Interviewer: The target is a DUF3247 domain-containing protein from Rhodanobacteraceae.

Target sequence: MGQFAERVYTDPAMIQRLEDLIEQLPTGGHVVLQLADGTCCEGVVCESPSVQVFRDPQENEGINGVLRLERPDEPAWTRYVWLGDIQSVEQLDSITGSEA

Starting binder: SLDRMRELAQDIMMFFNFFAGEGEYISEEELDEMAQFLVNQERISEAEAQSPAFRQQLKDFVDRVLQRVPASLSGQERLRAIRRIMKELLAQ

A model of the two together, with the target as the first chain:
Amino acid sequence: MGQFAERVYTDPAMIQRLEDLIEQLPTGGHVVLQLADGTCCEGVVCESPSVQVFRDPQENEGINGVLRLERPDEPAWTRYVWLGDIQSVEQLDSITGSEA
Amino acid sequence: SLDRMRELAQDIMMFFNFFAGEGEYISEEELDEMAQFLVNQERISEAEAQSPAFRQQLKDFVDRVLQRVPASLSGQERLRAIRRIMKELLAQ
Repeated sequence: MGQFAERVYTDPAMIQRLEDLIEQLPTGGHVVLQLADGTCCEGVVCESPSVQVFRDPQENEGINGVLRLERPDEPAWTRYVWLGDIQSVEQLDSITGSEA
Repeated sequence: SLDRMRELAQDIMMFFNFFAGEGEYISEEELDEMAQFLVNQERISEAEAQSPAFRQQLKDFVDRVLQRVPASLSGQERLRAIRRIMKELLAQ
């Protein structure tokens, strides 16, 4: 995977925000994302994302992450979303008792 | 015109981030993959993805970018050059 992102974050509060988002994005989770552009996106989390180091257009290093979504009933559908572009997460299937 | 490519630039760059191969031009297979990626990102419709005019416009733009990337570059240096060249072409 390439290490290039339009936006990277170095502020500890923003990095903590990315970590908090990740807590709401477990592998297999069914979620609705509210995105920075005012749209929303629904899907199932392929793998829980992690923060990584990226470089922005000015060669600054910072933190971001990539979330990959899928839809079981649409086999060719997959979508990539930058964690930094997510305003909020709604978890639609919170069957936490079976996940131990 | 380049207006459509300007609208799609972030997602085209994201495609290169995750799927870029090496080369001076995009193969037909890679072009198919890029078009499908843009559909999945909800940036274009299936109809637009299959439009010969759009596919030619996309191919022409991407080939122009890749042909300006020095052949000696790979990895992150190559991705940085792709981004810079895309921005330069779209600033016209």

Designer: Every structure and outcome here is a computed prediction, not a measurement.

Interviewer: The first candidate makes the binder swaps Q10→W and N17→L in helix 1 and R80→N in helix 5. On the target, these positions respectively touch E6, hydrogen-bond to the G2 and F4 backbone, and pair with E59. Is binding left intact?

Designer: Yes, predicted binding is essentially untouched, and the start remains the running best. W10 spreads over target F4, A5 and E6, while the hydrogen bonds and salt bridge disappear. Gains and losses may cancel.

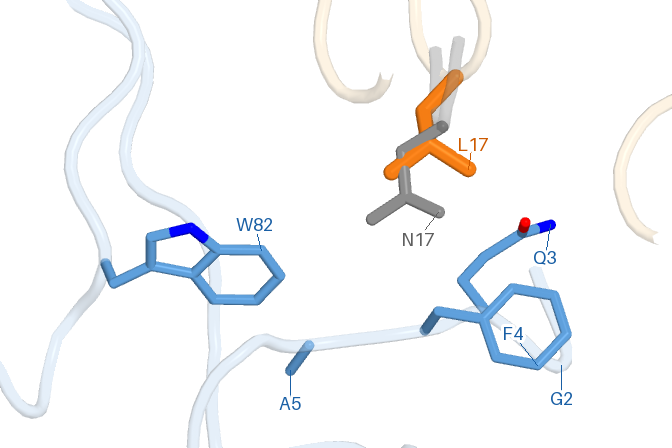
Binder N17→L near target G2, Q3 and F4, with the old side chain gray, the new one orange and target residues blue. Only one of the repeated predictions is pictured each time, with dashes for its possible hydrogen bonds; the text follows the consensus of the predictions, so the two can differ.

Interviewer: Next come Q10→P and N17→Q, at those same contacts, with L89→I in helix 5, off the interface. Any binding penalty?

Designer: None; it's a large predicted bonus, and this becomes the running best. Q17 hydrogen-bonds to the backbone of target Q3 and F4, P10 still meets target E6, and binder R83 gains a salt bridge to target E59. The longer amide may reach the backbone better, though no swap is isolated.

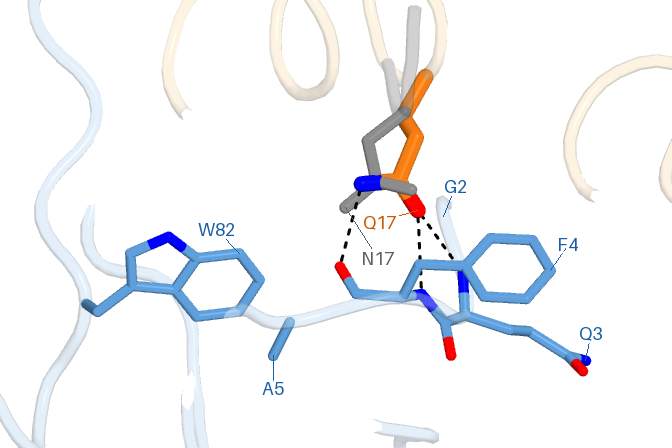
Binder N17→Q near target G2, Q3 and F4.

Interviewer: Evaluate R83→K in helix 5. The arginine touches target F4, bonds to the R55 and D56 backbone, and pairs with E59. Better binder, worse, or equivalent?

Designer: Worse, as modelled. Lysine keeps most of that but loses target R55, and binder L79 and R80 lose contacts too. Arginine's branched tip probably bridges backbone groups that a single amine cannot.

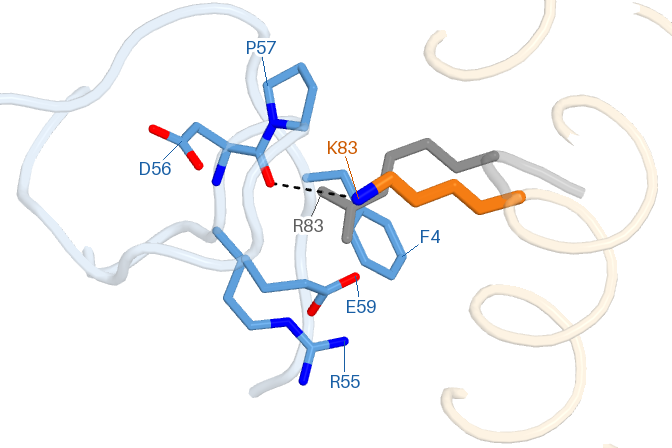
Binder R83→K near target F4, R55, D56 and E59.

Interviewer: Binder F19, in helix 1, rests against target Y80. Does F19→Q leave binding intact?

Designer: Yes, and it improves predicted binding, giving a new running best. Glutamine also rests against Y80, so the contacts don't explain the gain.

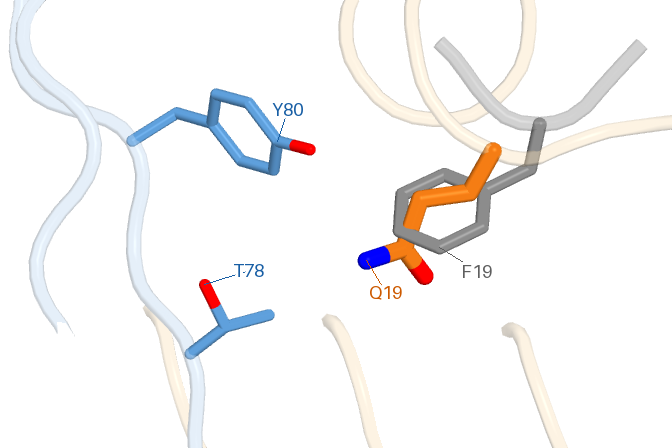
Binder F19→Q near target T78 and Y80.

Interviewer: Any penalty from Q17→N with Q76→L? Q17 holds the target's Q3 and F4 backbone, while Q76, in helix 5, bonds to the target's M1 backbone and touches its Q3.

Designer: Yes, a large predicted penalty. N17 still hydrogen-bonds but no longer nestles against target G2 and F4. L76 touches target M1 and F4 but has no polar tip. Either change could be responsible.

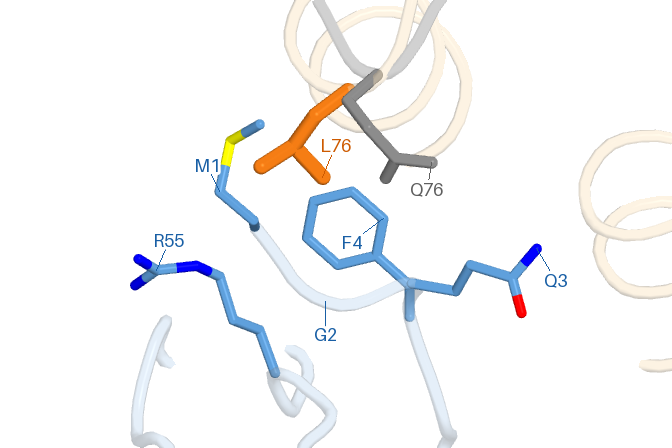
Binder Q76→L near target M1, Q3 and F4.

Interviewer: Evaluate K59→R, in the binder's helix 4, where lysine has no lasting target contact.

Designer: Equivalent in the prediction, so K59 stays. Arginine keeps the charge and likewise finds no partner.

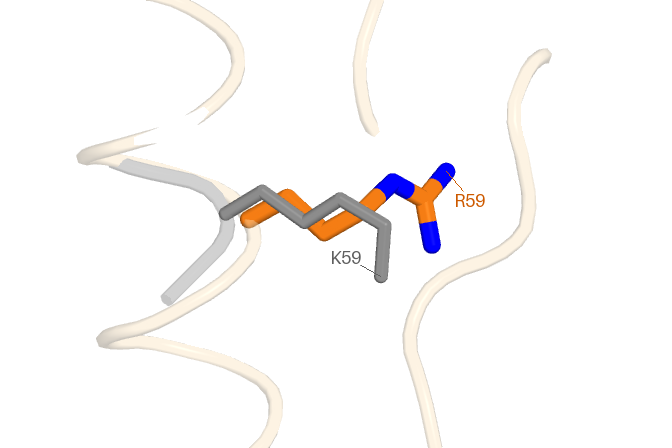
Binder K59→R, with no target residue close enough to draw.

Interviewer: Binder Q19 lies against target Y80. Does binding survive Q19→Y?

Designer: It is predicted to suffer badly. Tyrosine still touches Y80, leaving the cause unclear. Since glutamine beats both phenylalanine and tyrosine, a bulky ring may fit poorly here.

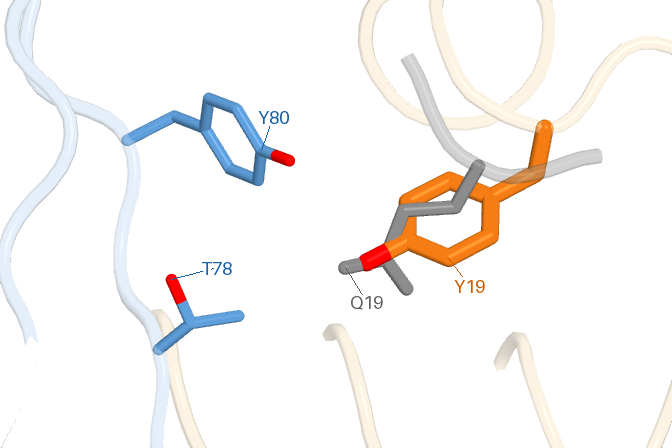
Binder Q19→Y near target T78 and Y80.

Interviewer: Any penalty from N40→S in helix 2, where asparagine leans on target W77?

Designer: Yes, a heavy computed one. Serine still meets W77, but binder Q41 loses a backbone hydrogen bond with target R79. Asparagine may help hold its neighbour in position.

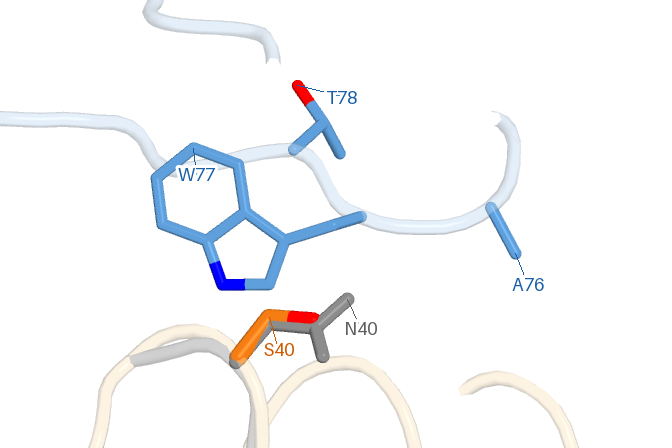
Binder N40→S near target A76, W77 and T78.

Interviewer: Evaluate L79→Y with R83→K. Both helix 5 residues touch target F4, and R83 also holds the target's R55, D56 and E59.

Designer: A far worse binder by prediction, with no reliable placement on the target. Lysine alone does less harm, so tyrosine may add crowding around F4.

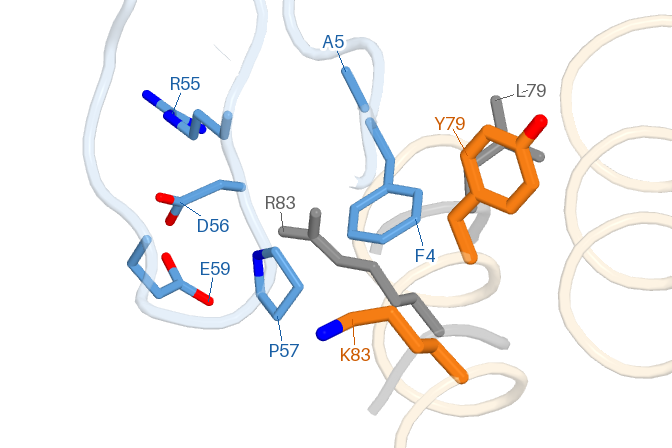
Binder R83→K and L79→Y near target F4, D56 and E59.

Interviewer: Does Q17→K leave binding intact? The glutamine lies along target G2 and F4, bonding to the backbone there.

Designer: No, it severely impairs predicted binding, and the docking is too uncertain to read contacts from. An amide both donates and accepts hydrogen bonds, whereas lysine only donates and brings a charge, which probably suits this backbone poorly.

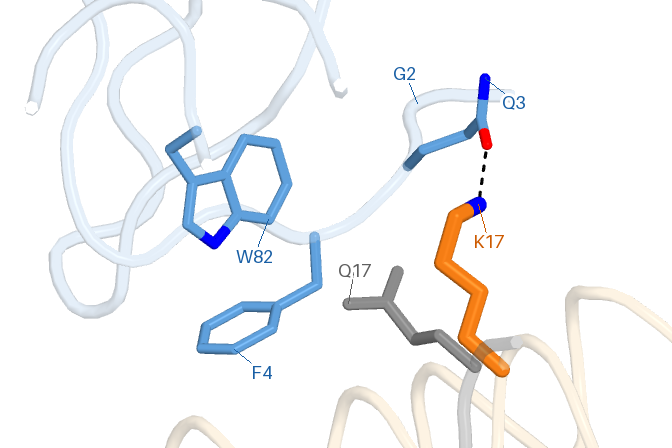
Binder Q17→K near target G2, Q3 and F4.

Interviewer: Any penalty from F37→W, Q76→M and R83→M together? F37, in helix 2, touches target Y80; Q76 bonds to target M1, and R83 to target R55, D56 and E59.

Designer: Yes, a large one is predicted. W37 keeps its contact, but the methionines only touch the target, at G2, F4 and P57. Losing the polar bonds is a plausible cause, though the blame can't be divided.

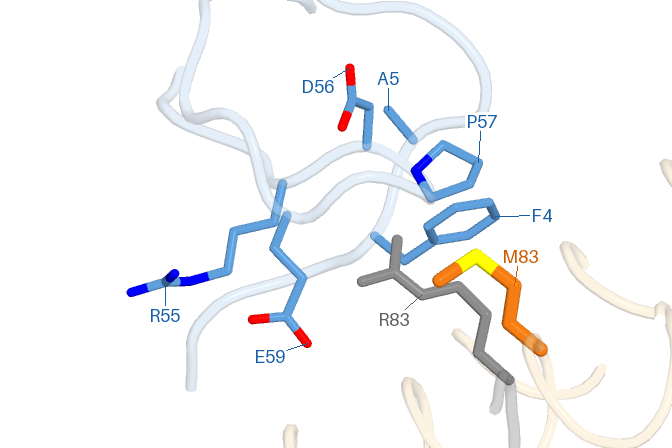
Binder R83→M near target F4, D56, P57 and E59.

Interviewer: Evaluate P10→N with E42→Q. P10 touches target E6, and E42, in a binder loop, forms a salt bridge with target R79.

Designer: A worse binder, as computed. N10 hydrogen-bonds to target E6, and Q42 to target R79 and the C40 backbone. These bonds may not repay the loss of the charge pair, the proline, or both.

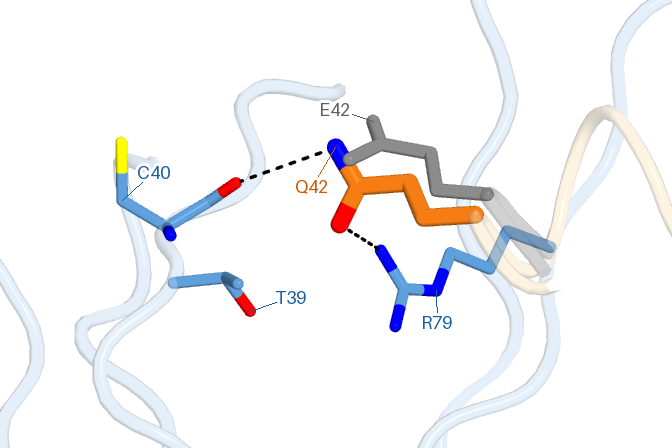
Binder E42→Q near target C40 and R79.

Interviewer: Binder I85, in helix 5, makes no consistent target contact. Does I85→T leave binding intact?

Designer: Yes, essentially untouched in the model. Threonine doesn't engage the target either, and the running best keeps isoleucine.

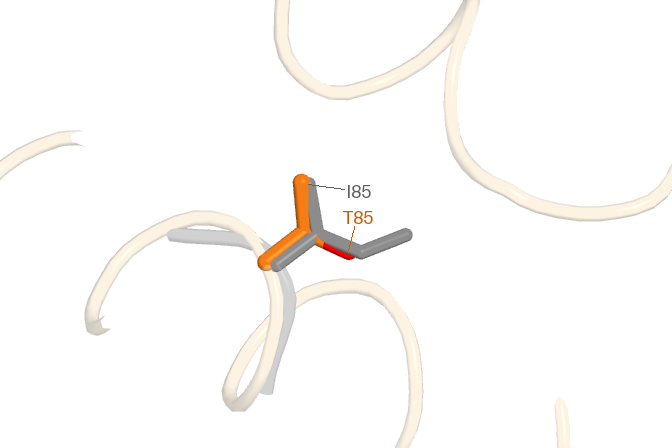
Binder I85→T, with no target residue near enough to show.

Interviewer: Any penalty from R43→V? This binder loop arginine only grazes target D37.

Designer: None predicted, and no bonus either, so R43 stays. Valine makes no regular contact, and there was probably little to lose.

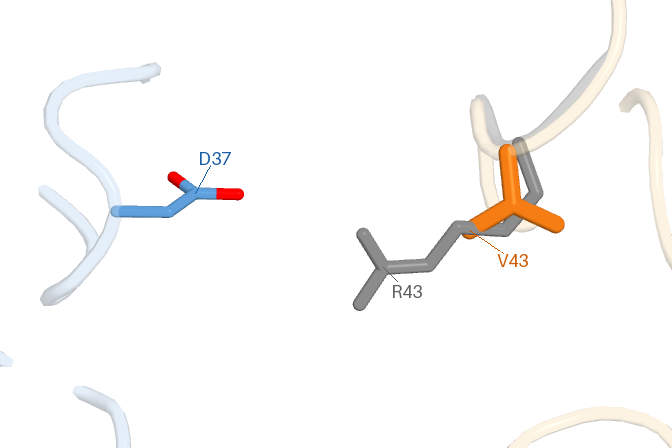
Binder R43→V near target D37.

Interviewer: Evaluate F18→V with A20→G. F18, in helix 1, sits against target V66 and Y80; A20, in the following loop, has no stable target contact.

Designer: A better binder by prediction, and the new running best. V18 touches target M1 and Y80, binder M14 gains target M1 and V66, and binder Q17 also reaches M1. The smaller side chain may let its neighbours settle closer, though glycine's flexibility could contribute.

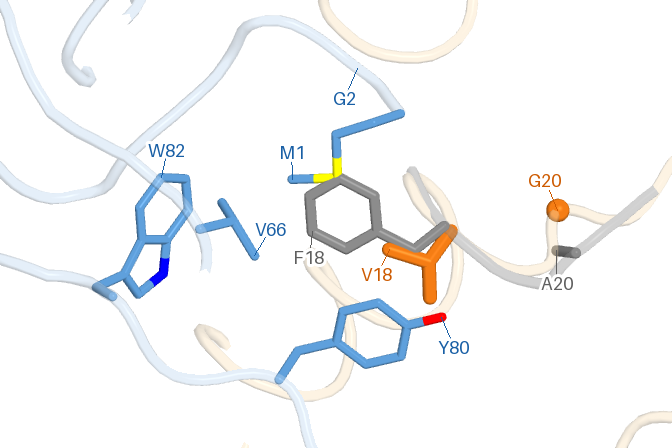
Binder F18→V and A20→G near target M1, V66 and Y80.

Interviewer: Binder Q17 now covers target M1, G2 and F4, with hydrogen bonds along that backbone. Does Q17→S leave binding intact?

Designer: No, modelled binding falls sharply. Serine merely brushes target M1 and G2, and binder M14 and Q76 lose contacts too. It is probably too short to make glutamine's bonds.

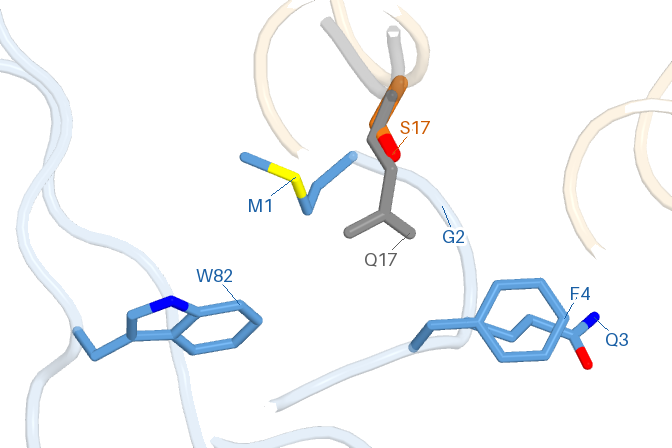
Binder Q17→S near target M1, G2, Q3 and F4.

Interviewer: Any penalty from P10→Y, N40→I and L79→N? The old residues touch target E6, W77 and F4, respectively.

Designer: Yes, a steep predicted penalty, and no trustworthy bound arrangement emerges. Separate parts of the interface change at once, so no single swap can be blamed.

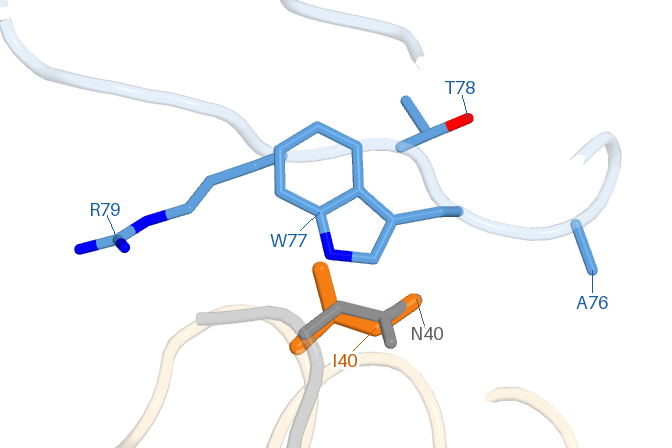
Binder N40→I near target A76, W77 and T78.

Interviewer: Evaluate N40→W with R83→Y. N40 meets target W77, while R83 bonds to the target's A5, R55 and D56 backbone and pairs with its E59.

Designer: Far worse, as predicted. W40 spreads across target A76 to T78, and Y83 touches target F4, E6 and P57. But arginine's polar bonds vanish, and binder P10 and M14 lose contacts. Added aromatic surface seems not to compensate, even with new bonds from binder E42 and Q76.

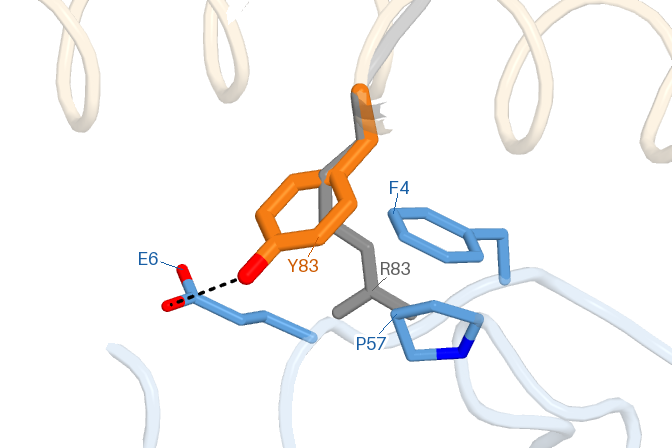
Binder R83→Y near target F4, E6 and P57, with the old binder laid onto the new pose.

Interviewer: Which design comes out best overall?

Designer: The one carrying Q10→P, N17→Q, F18→V, F19→Q, A20→G and L89→I. It is predicted to bind far better than the start, with a confidently modelled interface.

Its sequence: SLDRMRELAPDIMMFFQVQGGEGEYISEEELDEMAQFLVNQERISEAEAQSPAFRQQLKDFVDRVLQRVPASLSGQERLRAIRRIMKEILAQ

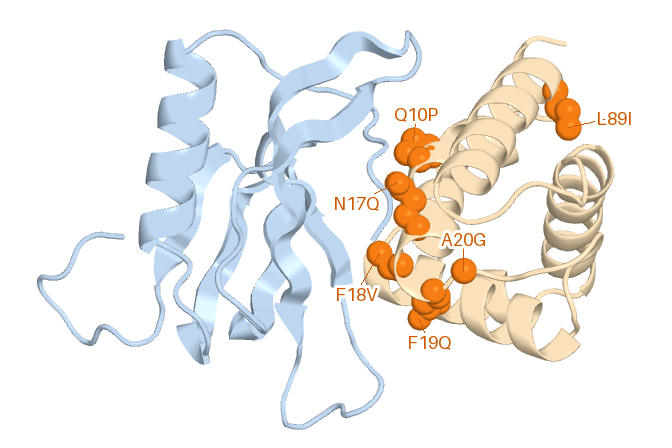
The whole final complex, with the target pale blue, the binder pale orange and side chains that differ from the start as orange spheres.

Interviewer: What does this target want from a binder?

Designer: The predictions favor polar side chains long enough to reach its backbone. The clearest are glutamine at binder position 17, along the target's N-terminus, and arginine at 83, linking target A5, R55, D56 and E59. They also favor asparagine at binder position 40, beside target W77. Next to it, binder Q41 holds the target's Y80 backbone, and a negative charge at 42 probably suits target R79.

Nonpolar contacts surround these bonds: binder M13 and L79 meet target F4, while binder M14, V18 and F37 gather around target Y80. On the binder, the predictions prefer glutamine to an aromatic ring at 19. They also lean toward valine at 18 and glutamine at 76, although that evidence comes from combined swaps.

They disfavor serine or lysine at 17, serine at 40, and replacing arginine at 83, even with lysine. The swaps at binder positions 43, 59 and 85, at the rim or away from the target, make little predicted difference.